Designing a binder for ribonuclease VapC

The target is ribonuclease VapC from Actinomycetota: MTVAYLDTSAAVKLLVEEPESAALVDTLTAMPNLRLAASWLLHTELHCAAGRHPDAIDADAVRTVLDTIDLVDLTRGDMIAAGTLAPLRSNEAIHLAVAIRLGIDDVVTYDQELADAARRAGLGVMSPR

The starting binder is a 63-residue miniprotein: MKEYVEYFKKYLSPNASKYAIELFLFFLESDDTKEFFKEFKKATEEEKEEMVKELREILRERR

Structure prediction before any mutation:
Amino acid sequence: MTVAYLDTSAAVKLLVEEPESAALVDTLTAMPNLRLAASWLLHTELHCAAGRHPDAIDADAVRTVLDTIDLVDLTRGDMIAAGTLAPLRSNEAIHLAVAIRLGIDDVVTYDQELADAARRAGLGVMSPR
Amino acid sequence: MKEYVEYFKKYLSPNASKYAIELFLFFLESDDTKEFFKEFKKATEEEKEEMVKELREILRERR
């Protein structure tokens, strides 16, 4: 079983057609025992993005993508750990802290700062192109 | 699986990207659900709407 952690940048490519979207879906669907994980922060981020860009991001699409992802609760420990991950921005730091706690092998992201921080923390990174 | 994307998009999320639908169907598909997909194709429009509600619940229960 493979568990991959999705951040907002990767999830948006599942919602909106971008140059990397096909490669992302092909990579994920080529892994027959894949499970997707994220924190409930992703839920907030995607719905807020849909609210800001309703012509580009459909709320039903957000629900459809989120149905495929195991959303885990955020803990106080995650927030404290995220605070130690400077210079990473706060949302990216929260994603990384949760990925580390879950024992995730691979973070799926297109955010360069998160990718670099994940690698420094010893996690794999997938950014299919 | 891709052959079902436009077919299910109508009932699952008409405005969703094909990638969202493709991913949904990927996680739902298994040997146990292949007969479900065949029955979906034969169902009436009303039955299809109810079956889509069931599919969402099945996927949420599996997580």

All structures and outcomes here are computed predictions, not measurements.

1. Problem: The binder's Leu23, in helix 2, packs against the target's Leu14, Leu28 and Thr68. Is leucine 23 to glutamate an upgrade? Solution: No, a large predicted downgrade. No reliable pose emerges, probably because burying a charge in this greasy patch is costly.

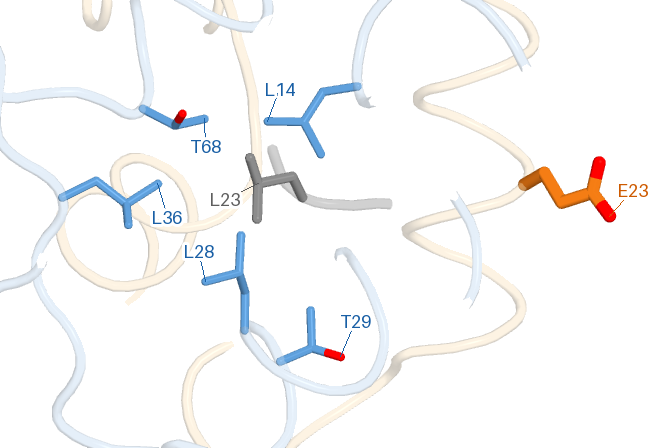
Leucine 23 to glutamate, overlaid on the earlier pose near target Leu14, Leu28 and Thr68, with the old side chain gray, the new orange and target residues blue. The close-ups each come from a single predicted structure, whose polar contacts are dashed; the text follows the consensus of the predictions, so the two can differ.

2. Problem: The binder's Leu12, in helix 1, only grazes the target's Thr64. Does leucine 12 to glutamate improve on the best design so far? Solution: No, it is a big predicted step backward, with no dependable pose. So light a contact hardly explains the loss; the leucine may support the binder's own fold.

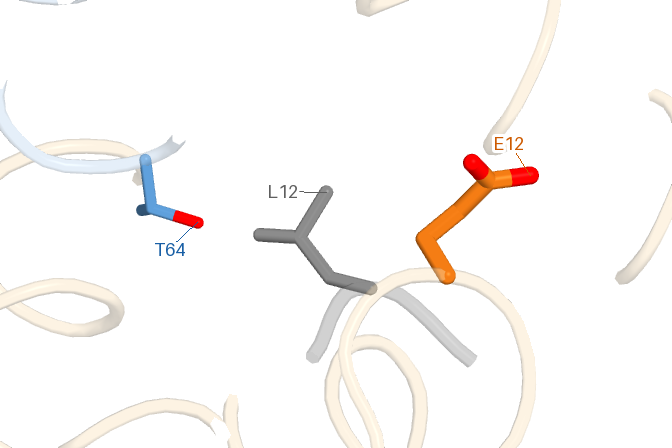
Leucine 12 to glutamate, near target Thr64.

3. Problem: Binder Leu23 rests on target Leu14, Leu28 and Thr68. True or false: leucine 23 to methionine would outperform the best design so far. Solution: False, the two are predicted to tie, so leucine stays. Methionine keeps Leu14 and Leu28 and trades Thr68 for Val25. A flexible nonpolar chain of similar size apparently serves as well.

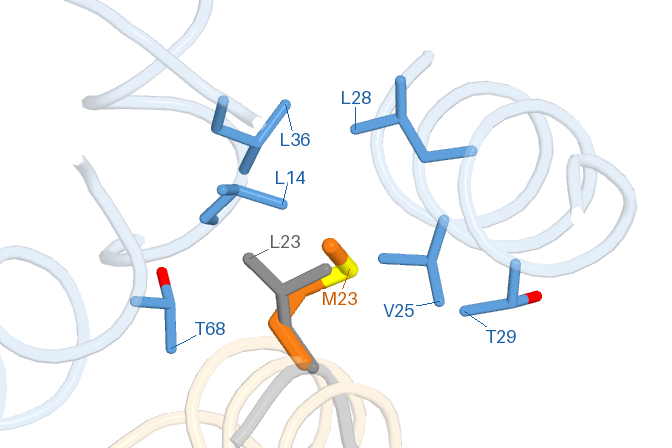
Leucine 23 to methionine, near target Leu14, Val25, Leu28 and Thr68.

4. Problem: The binder's Phe27, in helix 2, lies against the target's Leu34, Leu36 and Thr68. Is phenylalanine 27 to tyrosine worth making? Solution: Not for binding; no change is expected, and phenylalanine stays. Tyrosine keeps Leu36 and Thr68 and hydrogen-bonds to the Leu34 backbone, while binder Phe26 gains target Pro32. The bond may merely compensate for lost packing on Leu34.

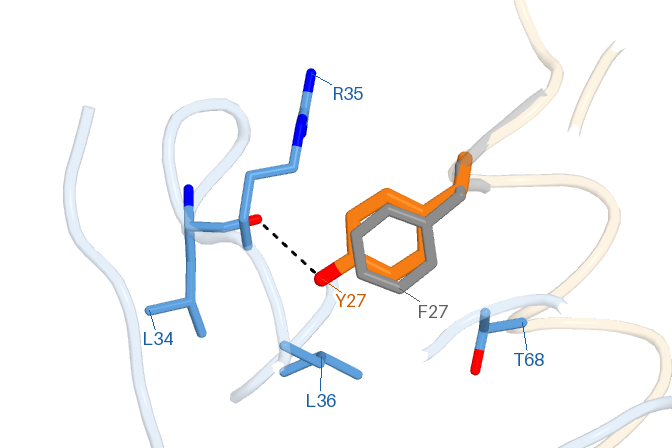
Phenylalanine 27 to tyrosine, near target Leu34, Leu36 and Thr68.

5. Problem: Binder Leu12 brushes target Thr64. Is leucine 12 to lysine an upgrade? Solution: No, a steep predicted downgrade, and the pose is uncertain. Both charges fare badly here, which suggests that the leucine's hydrophobic character matters.

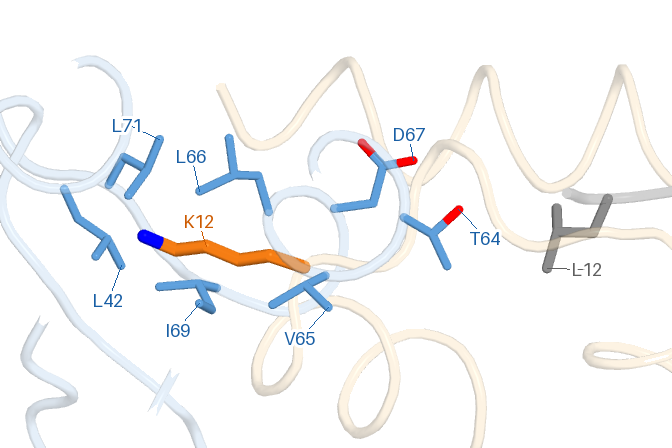
Leucine 12 to lysine, overlaid on the earlier pose near target Thr64, Val65 and Asp67.

6. Problem: Given that same light contact with target Thr64, is leucine 12 to serine an improvement for the binder? Solution: No, it is a predicted step backward, though smaller than with either charge. The model again finds no trustworthy pose. Small, polar serine probably cannot fill the space leucine leaves.

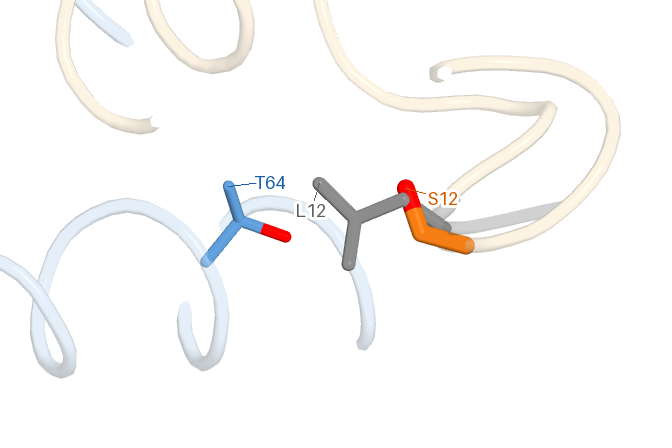
Leucine 12 to serine, near target Thr64.

7. Problem: Binder Phe27 covers target Leu34, Leu36 and Thr68. True or false: phenylalanine 27 to lysine would outperform the best design so far. Solution: False, a tie is predicted, and the mutation is dropped. Like tyrosine, lysine packs on Leu36 and Thr68 and hydrogen-bonds to the Leu34 backbone; binder Leu23 also gains Leu36. Lysine's long carbon chain seems to stand in for the ring.

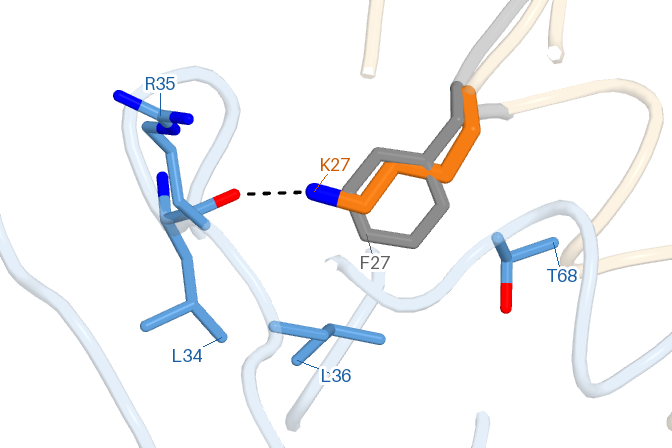
Phenylalanine 27 to lysine, near target Leu34, Leu36 and Thr68.

8. Problem: The binder's Tyr19, in helix 2, hydrogen-bonds to the target's Glu17 and packs against Glu17, Ser21, Ala22 and Val25. Is tyrosine 19 to lysine worthwhile? Solution: Probably not; binding is predicted to fall sharply, leaving no credible pose. Lysine could in principle pair with Glu17, but likely cannot replace the ring's broad surface.

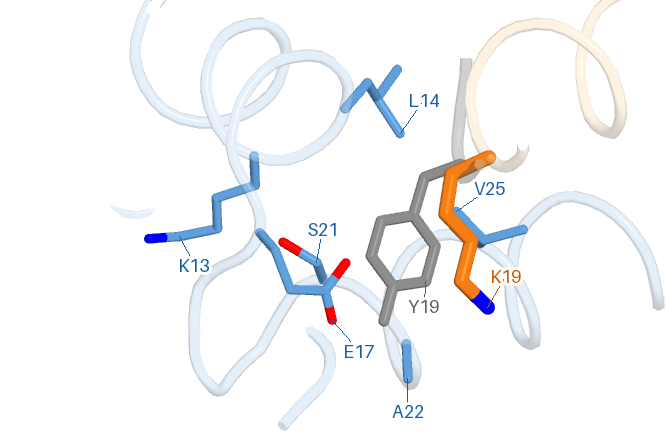
Tyrosine 19 to lysine, near target Glu17, Ser21, Ala22 and Val25.

9. Problem: Binder Leu12 just reaches target Thr64. Is leucine 12 to alanine an upgrade? Solution: No, a predicted downgrade, with the pose in doubt. Alanine is nonpolar but short, so this position appears to need bulk too, perhaps for the binder's internal packing.

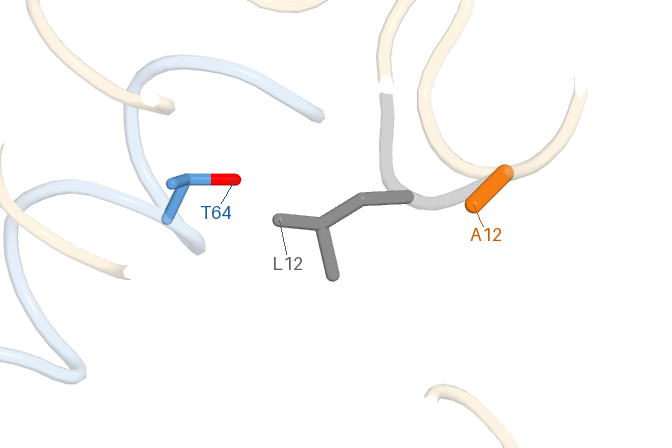
Leucine 12 to alanine, near target Thr64.

10. Problem: The binder's Ala16, in the loop before helix 2, packs against the target's Ala61. Does alanine 16 to glycine improve on the best design so far? Solution: Yes, a large predicted improvement, and it is carried forward. Glycine only skims target Asp58 and Ala61. Binder Ser17 gains packing on target Leu15, and binder Ala20 on Thr64. Meanwhile, binder Ser13 and Ser17 lose hydrogen bonds to the backbones of target Ala61 and Leu14, and binder Asn15 leaves Asp58. Glycine's small size and backbone freedom may let the loop settle more comfortably.

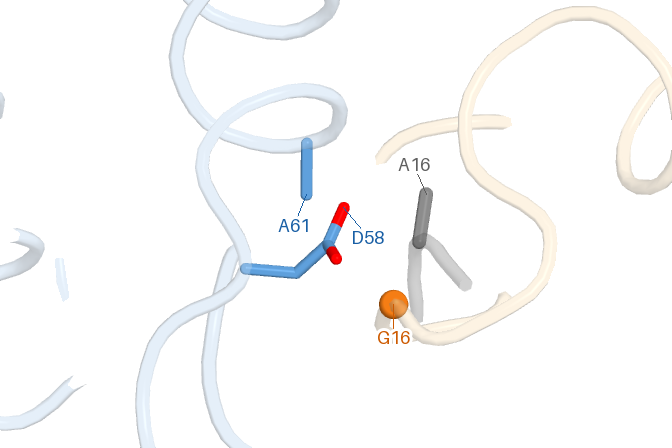
Alanine 16 to glycine, near target Asp58 and Ala61.

11. Problem: The binder's Arg56, in helix 4, now forms a salt bridge with the target's Asp67 and sits near the target's positive Arg63. True or false: arginine 56 to leucine would outperform the best design so far. Solution: True, it is predicted to outperform it, and joins Gly16 in the design. Leucine makes no lasting target contact. Binder Ala20 loses target Thr64, and binder Phe24 and Leu59 lose Asp67. Relief of charge repulsion may outweigh these losses and the missing salt bridge.

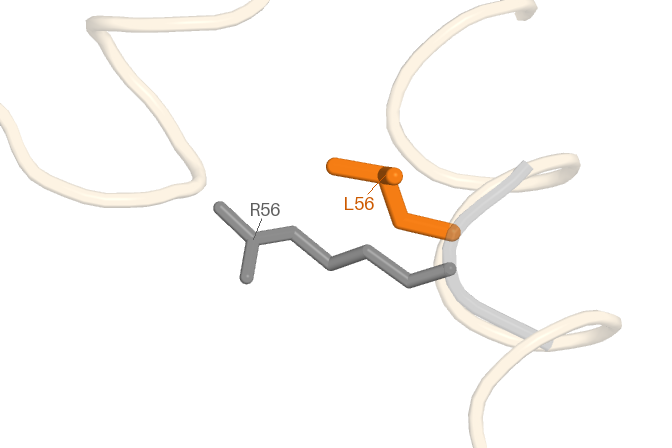
Arginine 56 to leucine, with the old binder overlaid on the new pose and no target residue near enough to draw.

12. Problem: The binder's Arg60, in helix 4, has no steady target contact in the best design so far. Is arginine 60 to lysine worth making? Solution: Not for binding; no change is expected, so arginine stays. Lysine also stays clear of the target and preserves the charge, which likely explains the tie.

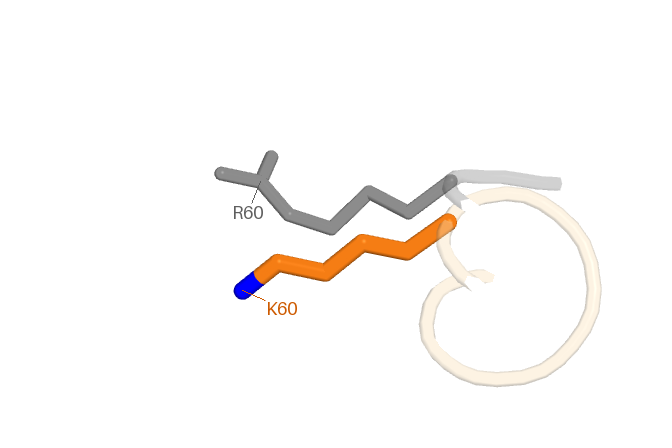
Arginine 60 to lysine, with no target residue near enough to draw.

13. Problem: The binder's last residue, Arg63, forms a salt bridge with the target's Asp67. Is arginine 63 to lysine an upgrade? Solution: No, more of a predicted sidegrade, and arginine remains. Lysine makes the same bridge, so either positive group seems adequate.

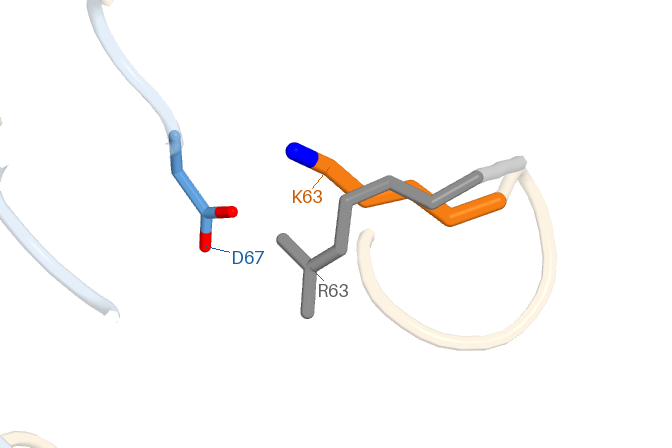
Arginine 63 to lysine, near target Asp67.

14. Problem: Binder Tyr19 now packs against target Leu14, Glu17, Ser21, Ala22 and Val25. Is tyrosine 19 to phenylalanine an improvement? Solution: No, it is a predicted step backward. Phenylalanine touches the same residues, so the contacts leave this unexplained. The hydroxyl may suit the polar surroundings, although its earlier bond to Glu17 is absent from the best design so far.

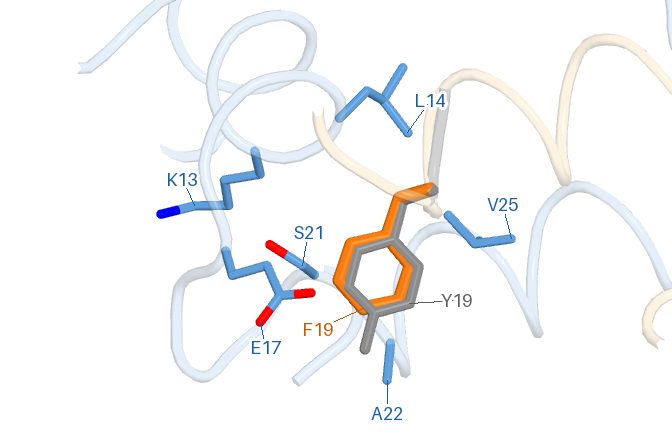
Tyrosine 19 to phenylalanine, near target Leu14, Glu17, Ser21, Ala22 and Val25.

15. Problem: The binder's Glu22, in helix 2, packs against the target's Val25, close to the similarly charged Asp26. True or false: glutamate 22 to alanine would outperform the best design so far. Solution: False, it is predicted to underperform badly. Alanine scarcely reaches Val25, and binder Lys2 loses its salt bridge to Asp26, although binder Ser17 and Tyr19 regain hydrogen bonds to the target's Leu14 backbone and Glu17. Glutamate may both cover Val25 and help position Lys2.

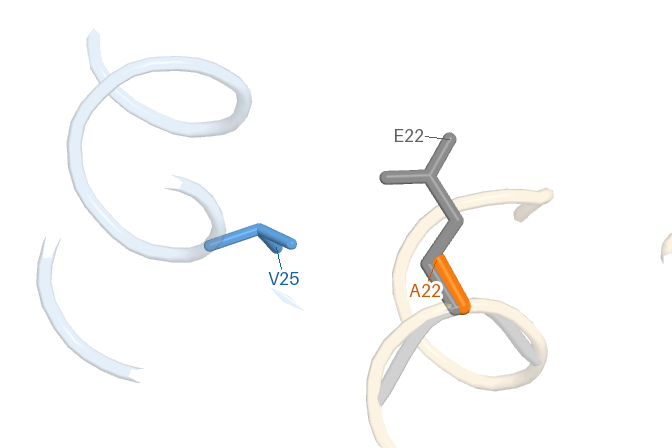
Glutamate 22 to alanine, near target Val25.

16. Problem: Binder Phe27 still sits on target Leu34, Leu36 and Thr68. Is phenylalanine 27 to leucine worthwhile? Solution: Probably not; binding is predicted to fall. Leucine keeps those partners and binder Phe26 gains Leu34, but binder Leu23 loses Thr68. Binder Glu22 also moves away from target Asp26. Leucine may lack the reach that phenylalanine, tyrosine and lysine share.

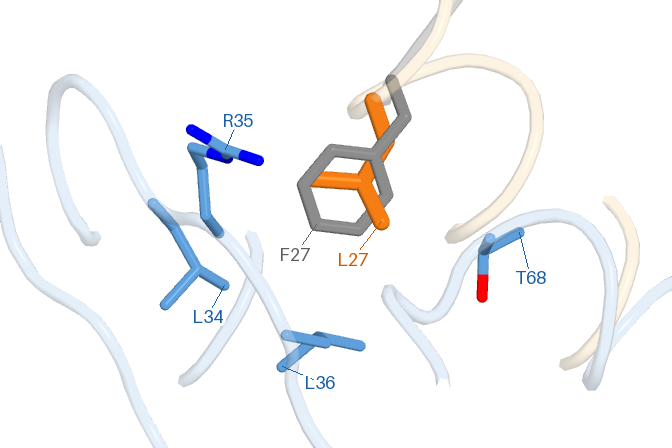
Phenylalanine 27 to leucine, near target Leu34, Leu36 and Thr68.

17. Problem: The binder's Asp32, in helix 3, makes no persistent contact with the target. Is aspartate 32 to glycine an upgrade? Solution: No, a large predicted downgrade. Glycine makes no steady contact either, so the interface offers no explanation. Its flexibility may destabilize the helix.

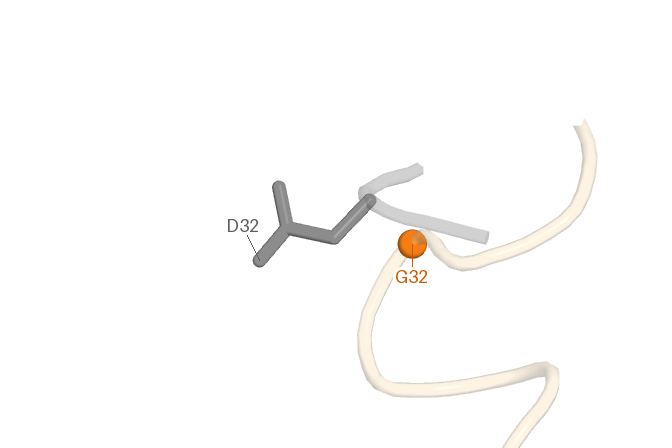
Aspartate 32 to glycine, with no target residue near enough to draw.

18. Problem: Binder Leu23 now nestles among target Leu14, Leu28, Leu36 and Thr68. Does leucine 23 to phenylalanine improve on the best design so far? Solution: No, it is a big predicted step backward. The ring keeps those partners and adds Val65 and Ile69, while binder Ser13 gains hydrogen bonds to target Asp58 and the Ala61 backbone. Despite the extra contacts, the rigid ring probably crowds a pocket that accepts leucine or methionine.

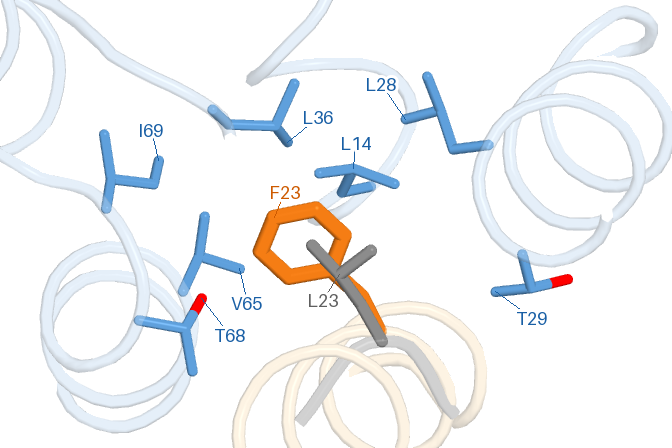
Leucine 23 to phenylalanine, near target Leu14, Leu28, Leu36, Val65, Thr68 and Ile69.

The best design overall carries alanine 16 to glycine and arginine 56 to leucine. It is predicted to bind far better than the start, with a confidently modelled interface.

Its sequence is: MKEYVEYFKKYLSPNGSKYAIELFLFFLESDDTKEFFKEFKKATEEEKEEMVKELLEILRERR

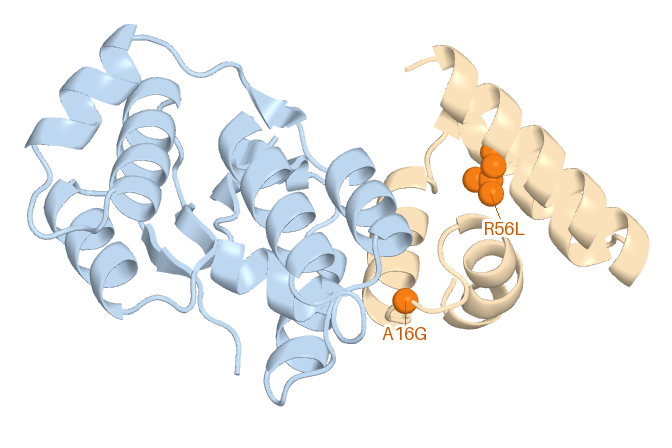
The final complex, with the target pale blue, the binder pale orange and the side chains that differ from the start as orange spheres.

Against this target, the predictions favor an interface carried by the binder's helix 2. Position 23 needs a medium-sized nonpolar chain, leucine or methionine, for the pocket around target Leu14 and Leu28. Position 19 prefers tyrosine against target Glu17, Ser21, Ala22 and Val25. Position 27 takes an aromatic ring or a long lysine over target Leu34, Leu36 and Thr68, and position 22 favors glutamate beside target Val25. At the edges, binder Lys2 pairs with target Asp26, and either arginine or lysine at binder position 63 pairs with target Asp67.

Elsewhere in the binder, the predictions favor glycine at loop position 16, leucine over arginine at 56, and keeping Leu12 and Asp32, probably for the fold's sake. They argue against glutamate or phenylalanine at 23, lysine or phenylalanine at 19, alanine at 22, leucine at 27, small or charged residues at 12, and glycine at 32.